The target is endocuticle structural glycoprotein SgAbd-4 from the desert locust, Schistocerca gregaria. Its site combines strands rich in aromatic residues, a proline-rich loop and a short helix.

Target sequence: QAPPDKVIPIISQNEVRNPDGSYQWNYETGNGIKADETGTLKKGSKPDEGDFIVAQGSFSYTGPDGTAYSVQYQADDENGFVPQGAHFPTPPPIPPAIQRALDYLATLPSTPEPRP

Starting minibinder, 92 residues: GPEQAREARRAFVDAMEEAARRVPGLRGSARELIRIYRLARSARLRLNLMRFAAWLIQFLQASPSEAHQIIAVEFMRGATGFYRRQLDRELQ

Backbone model:
């Protein structure tokens, strides 16, 4: 049976944050999870755009039988938090309601709504 | 238009609630991502959240093993932190 408390301890962790907002961190848990991420400052392409962070990283899990599973990702404000290279079963098609939502949202201007 | 916006929000909420039903460890992140979607001020953030929801639902519908579910909980926590930071920048 599963333990009544699902809190898993962090057995190691490191973090570096730089003045320009870039960073790197990693951690490992007692149940075999490892994670790492690097954030790199990217300057806006227009004179009035602020800087932003592009993150890259991975999560992995090694199970009790020694089998390892991993997912890699890239994250930025333009594309979101995007998984890559995952070792997952072949997925079914996107559900129609979600596909319609994706199609609709992709037609809208990216400019934030004005404040009320 | 307003009907499509309501339908998109419903689709996102439904996806997050489905994830929480299938994998209880996702409940906290699912609730926070719903909050982020409702507070988002740009279509870009909502589109990115919807793309994430599409991936998550496809993943869950492929009937992942317990091991894949464990890594998904951590991946979802990471994604939630990222989107919270993106929302914070929109609200500044």
């Amino acid at each position: 049976q599963a333990p009544p408390d699902k809190v898993i301890p962090i057995i190691s962790q490191n973090e570096v944050r730089n003045p320009d907002g870039s960073y790197q961190w990693n951690y490992e848990t007692g149940n075999g999870i490892k994670a790492d991420e690097t954030g790199t400052l990217k300057k806006g392409s227009k004179p009035d755009e602020g800087d932003f962070i592009v993150a890259q990283g991975s999560f992995s899990y090694t199970g009790p039988d020694g089998t390892a599973y991993s997912v890699q990702y890239q994250a930025d404000d333009e594309n979101g938090f995007v998984p890559q290279g995952a070792h997952f079963p072949t997925p079914p098609p996107i559900p129609p309601a979600i596909q319609r939502a994706l199609d609709y949202l992709a037609t809208l201007p990216s400019t934030p709504e004005p404040r009320p | 238009g307003p009907e499509q916006a309501r339908e998109a929000r419903r689709a996102f909420v439904d996806a997050m609630e489905e994830a929480a039903r299938r994998v209880p460890g996702l409940r906290g992140s699912a609730r926070e991502l719903i909050r982020i979607y409702r507070l988002a001020r740009s279509a870009r953030l909502r589109l990115n959240l919807m793309r994430f929801a599409a991936w998550l639902i496809q993943f869950l519908q492929a009937s992942p093993s317990e091991a894949h579910q464990i890594i998904a909980v951590e991946f979802m926590r990471g994604a939630t932190g990222f989107y919270r930071r993106q929302l914070d920048r929109e609200l500044q």

Structures and outcomes alike come from computation, not measurement.

## Trial 1

If the binder takes on p.Gly78Leu, its engagement with the target will likely be enhanced. In binder helix 4, glycine only grazes target Phe59 and Phe81, whereas leucine packs against both, plus Trp25 and Tyr73. Filling this aromatic hollow probably explains the gain. The mutation is kept.

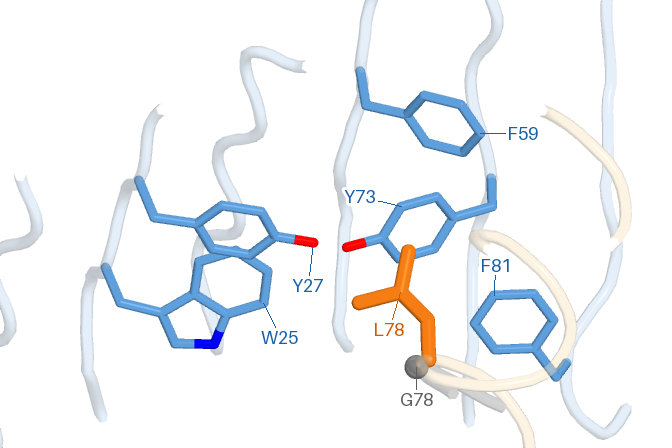
Binder p.Gly78Leu with target Trp25, Phe59, Tyr73 and Phe81 (old residue gray, new orange, target blue). Throughout, dashed lines are the polar contacts of just the one model drawn; only those that persist from model to model count as bonds in the text.

## Trial 2

Edited by p.Met50Leu + p.Phe59Arg + p.Phe75Met, the binder is predicted to bind about as strongly. In helix 3, Leu50 keeps methionine's partners on the target helix, and Arg59 still meets target Phe88. In helix 4, Met75 loses target Val71, Tyr73 and Phe88, suggesting that the ring is dispensable. The set is not kept.

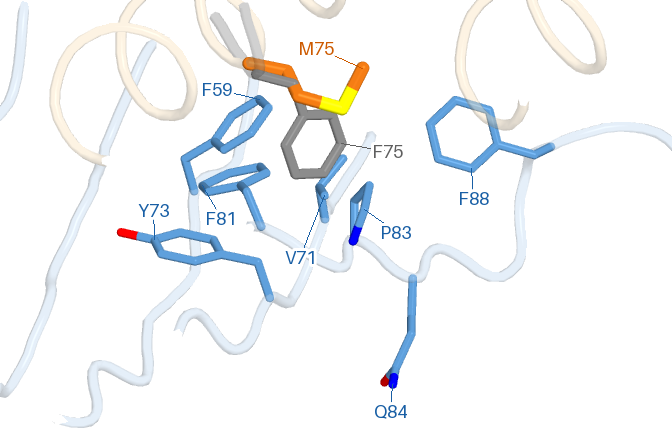
Binder p.Phe75Met with target Phe59, Val71, Tyr73, Phe81, Pro83 and Phe88.

## Trial 3

With p.Gln4Phe in place, the target is modelled as engaged about as well as by the best design so far. Both side chains reach from binder helix 1 to target Tyr104, so an aromatic partner apparently adds little. Binder Gln4 stays.

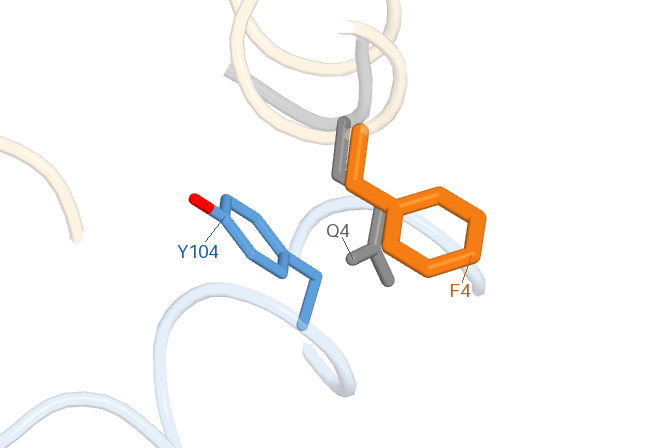
Binder p.Gln4Phe with target Tyr104.

## Trial 4

For p.Leu47Trp + p.Phe82His + p.Gln92Tyr, predicted binding is lower. Binder Trp47 retains target Leu102 and Leu105, and terminal position 92 makes no steady contact either way. In helix 4, His82 gains a hydrogen bond to target Glu37 but loses packing against Asp76 and Gly80. That may be a poor trade, though it is not isolated. The set is dropped.

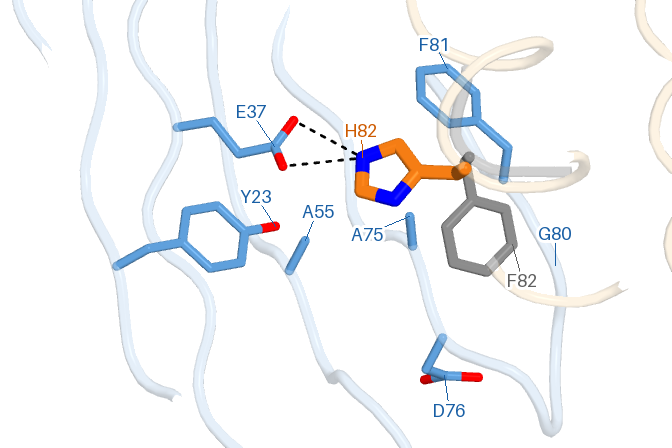
Binder p.Phe82His with target Glu37, Ala75, Asp76, Gly80 and Phe81.

## Trial 5

If the binder takes on p.Arg51Ser + p.Ser63Ile + p.Ala79Phe, engagement will likely be greatly impaired. Shortening binder residue 51 nearly removes its contact with target Leu102, while loop position 63 remains peripheral. Binder Phe79 adds target Tyr73 to alanine's Phe81 contact, but binder Trp55 loses target Pro83 and Phe88. The added bulk may disturb nearby packing. None is kept.

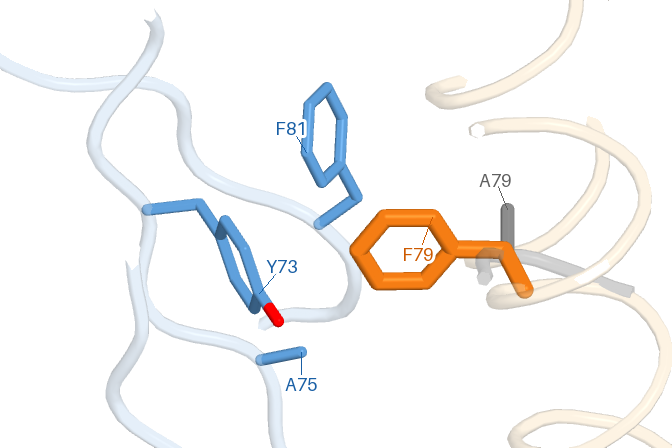
Binder p.Ala79Phe with target Tyr73, Ala75 and Phe81.

## Trial 6

Edited by p.Ile70Lys, the binder is expected to bind slightly less strongly. This helix 4 position still rests on target Tyr61, but binder Ala67 loses that ring and binder Glu74 loses its hydrogen bond to target Tyr27. A long, charged side chain may unsettle its neighbours. The mutation is dropped.

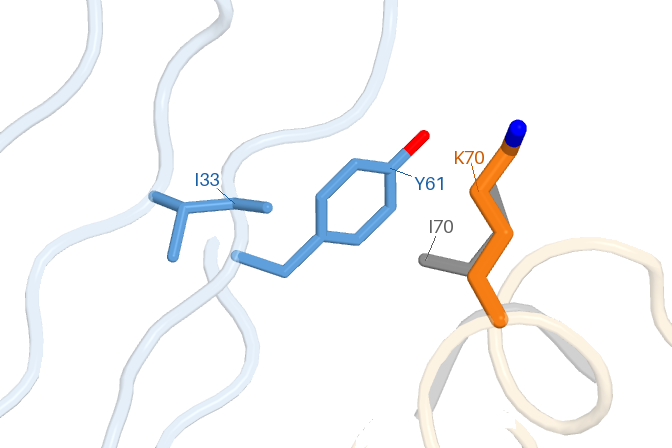
Binder p.Ile70Lys with target Ile33 and Tyr61.

## Trial 7

With p.Gln4Leu in place, predicted engagement roughly matches the best design so far. Leucine lies against target Tyr104 as glutamine does, again suggesting that extra hydrophobicity brings little here. It is not kept.

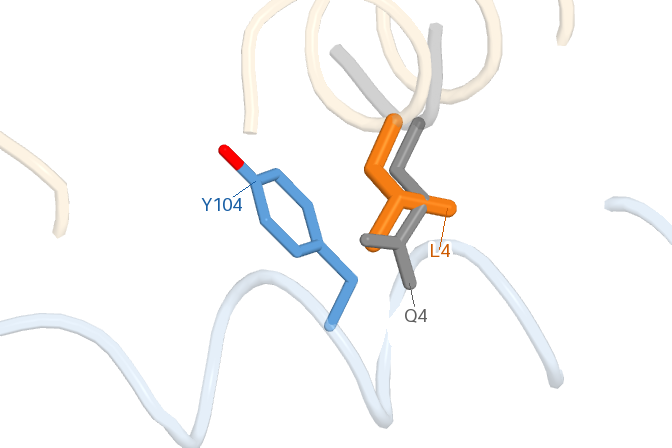
Binder p.Gln4Leu with target Tyr104.

## Trial 8

For p.Gln4Ala + p.Phe75His + p.Arg77Asp, computed binding is about steady. Even alanine at binder position 4 reaches target Tyr104, and binder His75 keeps phenylalanine's partners except target Tyr73. Binder position 77 swaps a glancing contact with target Tyr27 for equally faint ones with Pro4 and Asp5, which may explain why charge reversal is tolerated. Nothing carries forward.

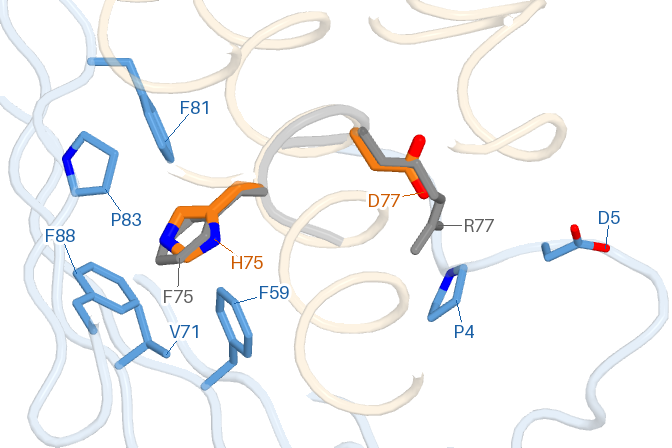
Binder p.Phe75His + p.Arg77Asp with target Pro4, Asp5, Phe59, Phe81 and Phe88.

## Trial 9

If the binder takes on p.Met50Phe + p.Gln58Ile + p.Ser63Lys, engagement will likely be impaired. Binder Phe50 retains target Ile98, Ala101, Leu102 and Leu105, while Lys63 has no steady partner. In helix 3, Ile58 loses target Ile94 and cannot replace glutamine's hydrogen bond to the target Pro92 backbone, a plausible cost. The set is dropped.

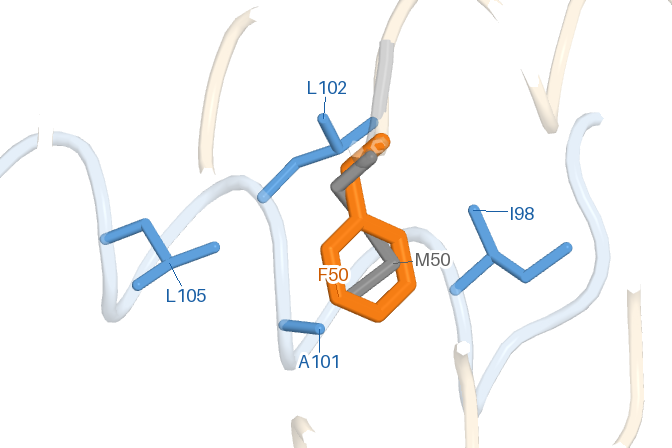
Binder p.Met50Phe with target Ile98, Ala101, Leu102 and Leu105.

## Trial 10

Edited by p.Gly1Phe + p.Ile57Leu + p.Gln58Phe, the binder is predicted to bind less strongly. Its first residue loses a backbone hydrogen bond to target Tyr104, and Leu57 draws away from target Pro95. Binder Phe58 covers target Pro91 through Ile94 but lacks the bond to Pro92. That loss, shared with trial 9, points to glutamine's value without isolating it. None is kept.

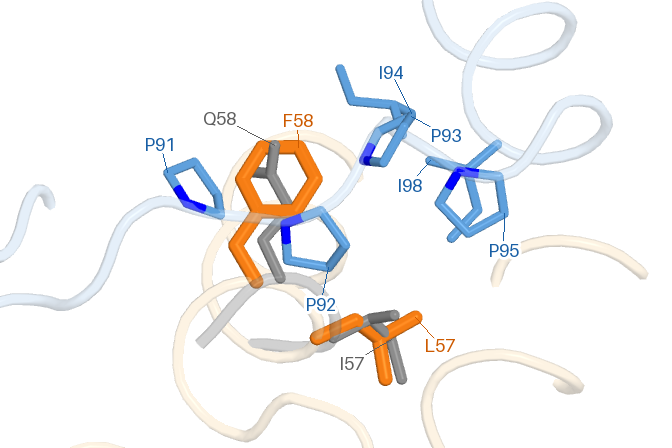
Binder p.Ile57Leu + p.Gln58Phe with target Pro91 through Pro95 and Ile98.

## Trial 11

With p.Gln4Glu + p.Glu74Leu + p.Leu78Gln in place, modelled engagement is slightly worse than for the best design so far. Binder Glu4 stays on target Tyr104, but Leu74 gives up the hydrogen bond to target Tyr27. Binder Gln78 keeps leucine's aromatic neighbours and bonds to target Glu37. The lost bond or the burial of a polar amide could be responsible. The set is dropped.

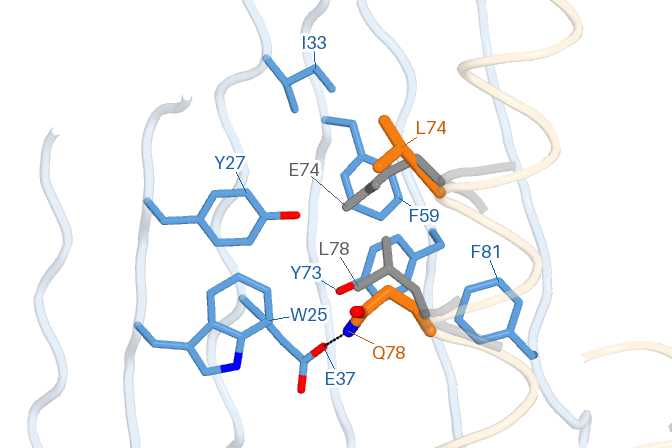
Binder p.Glu74Leu + p.Leu78Gln with target Trp25, Tyr27, Glu37, Phe59 and Phe81.

## Trial 12

For p.Gln4Glu + p.Ala5Glu + p.Ala62Pro, predicted binding is lower. Both helix 1 positions still touch target Tyr104, and Glu5 adds a hydrogen bond to it but lies near the like-charged target Glu113. Binder Pro62 loses alanine's contact with target Pro89 and may distort the end of helix 3. The set is not kept.

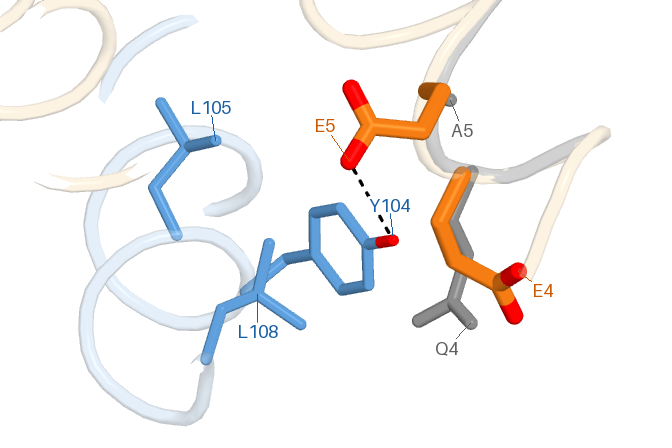
Binder p.Gln4Glu + p.Ala5Glu with target Tyr104, Leu105 and Leu108.

## Trial 13

If the binder takes on p.Gln4Arg + p.Phe59Tyr + p.Glu74Gln, engagement will likely be slightly enhanced. Binder Arg4 keeps target Tyr104 and adds a hydrogen bond to the Arg100 backbone. Binder Tyr59 retains target Phe88 and Pro89 while bonding to His87, and binder Gln74 preserves the bond to target Tyr27. Adding polar contacts while keeping most packing may explain the gain. All three carry forward.

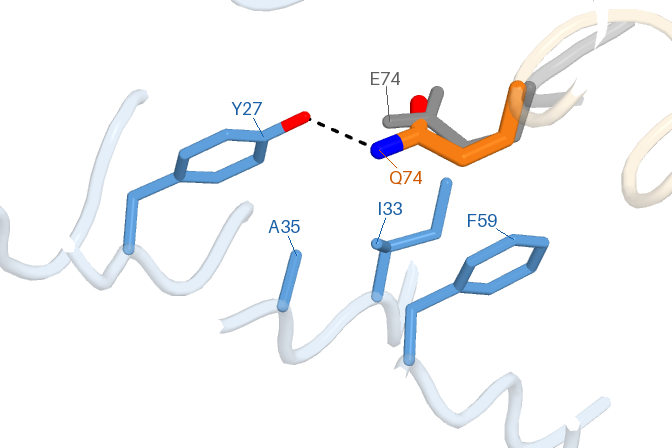
Binder p.Glu74Gln with target Tyr27, Ile33 and Phe59.

## Trial 14

Edited by p.Ala8Leu + p.Arg41Tyr + p.Ile71Leu, the binder is expected to bind far less strongly. Its loop residue 41 loses backbone pairing with target Glu113. Binder Leu8 trades target Tyr104 for Leu105, and nearby binder residues 4, 5 and 11 lose contacts, perhaps because the bulk displaces helix 1. Binder Leu71 keeps target Phe59 and Tyr69 and adds His87. All are dropped.

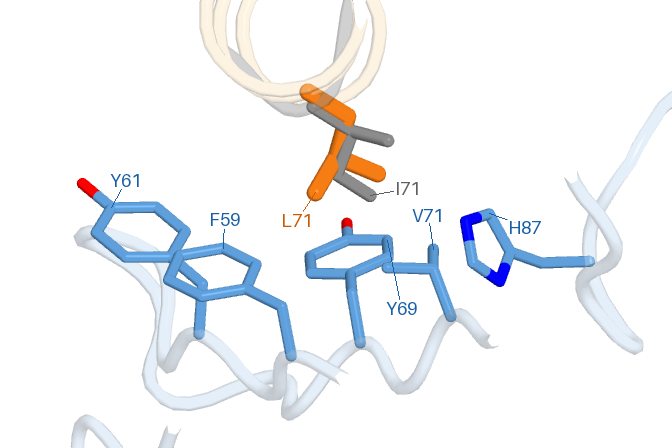
Binder p.Ile71Leu with target Phe59, Tyr69 and His87.

## Trial 15

With p.Phe52Trp + p.Ala67Val + p.Ile71Val in place, the target is predicted to be engaged about as well as by the best design so far. The larger binder Trp52 and Val67 add target Pro83 and Pro64, respectively. The smaller Val71 loses target Tyr69, and binder Tyr59 loses its bond to target His87. Gains and losses may cancel, and the set is not kept.

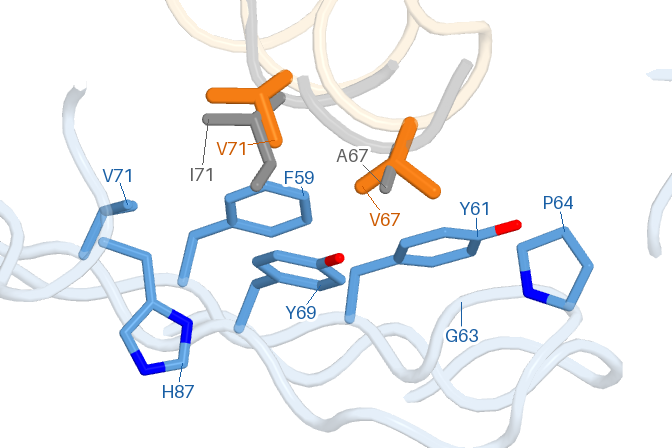
Binder p.Ala67Val + p.Ile71Val with target Phe59, Tyr61, Pro64 and Tyr69.

## Trial 16

For p.Ala5Glu + p.Ile70Thr + p.Phe75Thr, computed binding is higher. Binder Glu5 adds a hydrogen bond to target Tyr104, as it does in the unfavorable trial 12. Binder Thr70 keeps target Tyr61, while Thr75 retains only target Pro83. Binder Ile71 gains target Tyr61 and His87, so smaller neighbours may let helix 4 settle differently, but the contacts do not fully explain the result. All three are kept.

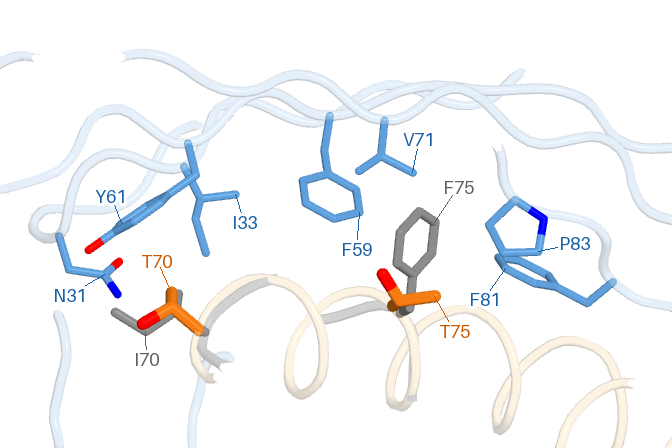
Binder p.Ile70Thr + p.Phe75Thr with target Phe59, Tyr61, Phe81 and Pro83.

## Resulting design

The overall best carries p.Gln4Arg + p.Ala5Glu + p.Phe59Tyr + p.Ile70Thr + p.Glu74Gln + p.Phe75Thr + p.Gly78Leu. It is predicted to bind far better than the start, with a confidently modelled interface.

Final sequence: GPEREREARRAFVDAMEEAARRVPGLRGSARELIRIYRLARSARLRLNLMRFAAWLIQYLQASPSEAHQTIAVQTMRLATGFYRRQLDRELQ

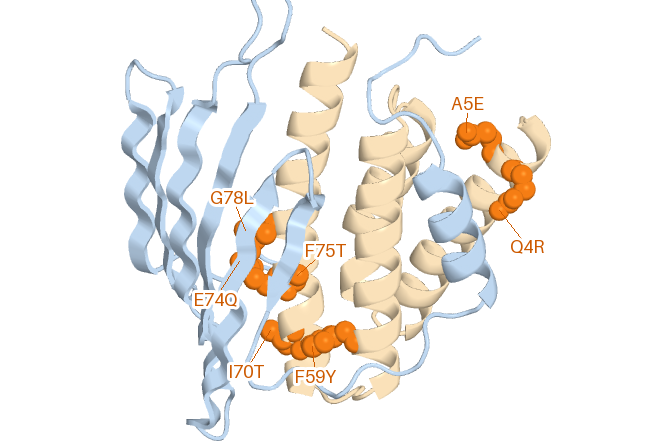
The whole complex, with the target pale blue, the binder pale orange and the changed side chains as orange spheres.

Against the target's strands, the predictions favor hydrophobic packing from binder helix 4. Its Leu78 is the only gain isolated to one mutation. Grouped mutations also suggest keeping binder Phe82, a small residue at 79 and a partner at 74 that hydrogen-bonds to target Tyr27. Binder position 75 needs no ring.

Along the target's loops and helix, the favored design combines nonpolar binder Leu47 and Met50 with hydrogen bonds from binder Gln58, Tyr59 and the Arg41 backbone. Binder position 4 accepts varied side chains. The predictions mildly disfavor lysine at binder position 70. Less certainly, because these changes come in groups, they discourage bulk at 8 or 79, proline at 62, nonpolar replacements for Gln58, and giving up Arg41 or Arg51.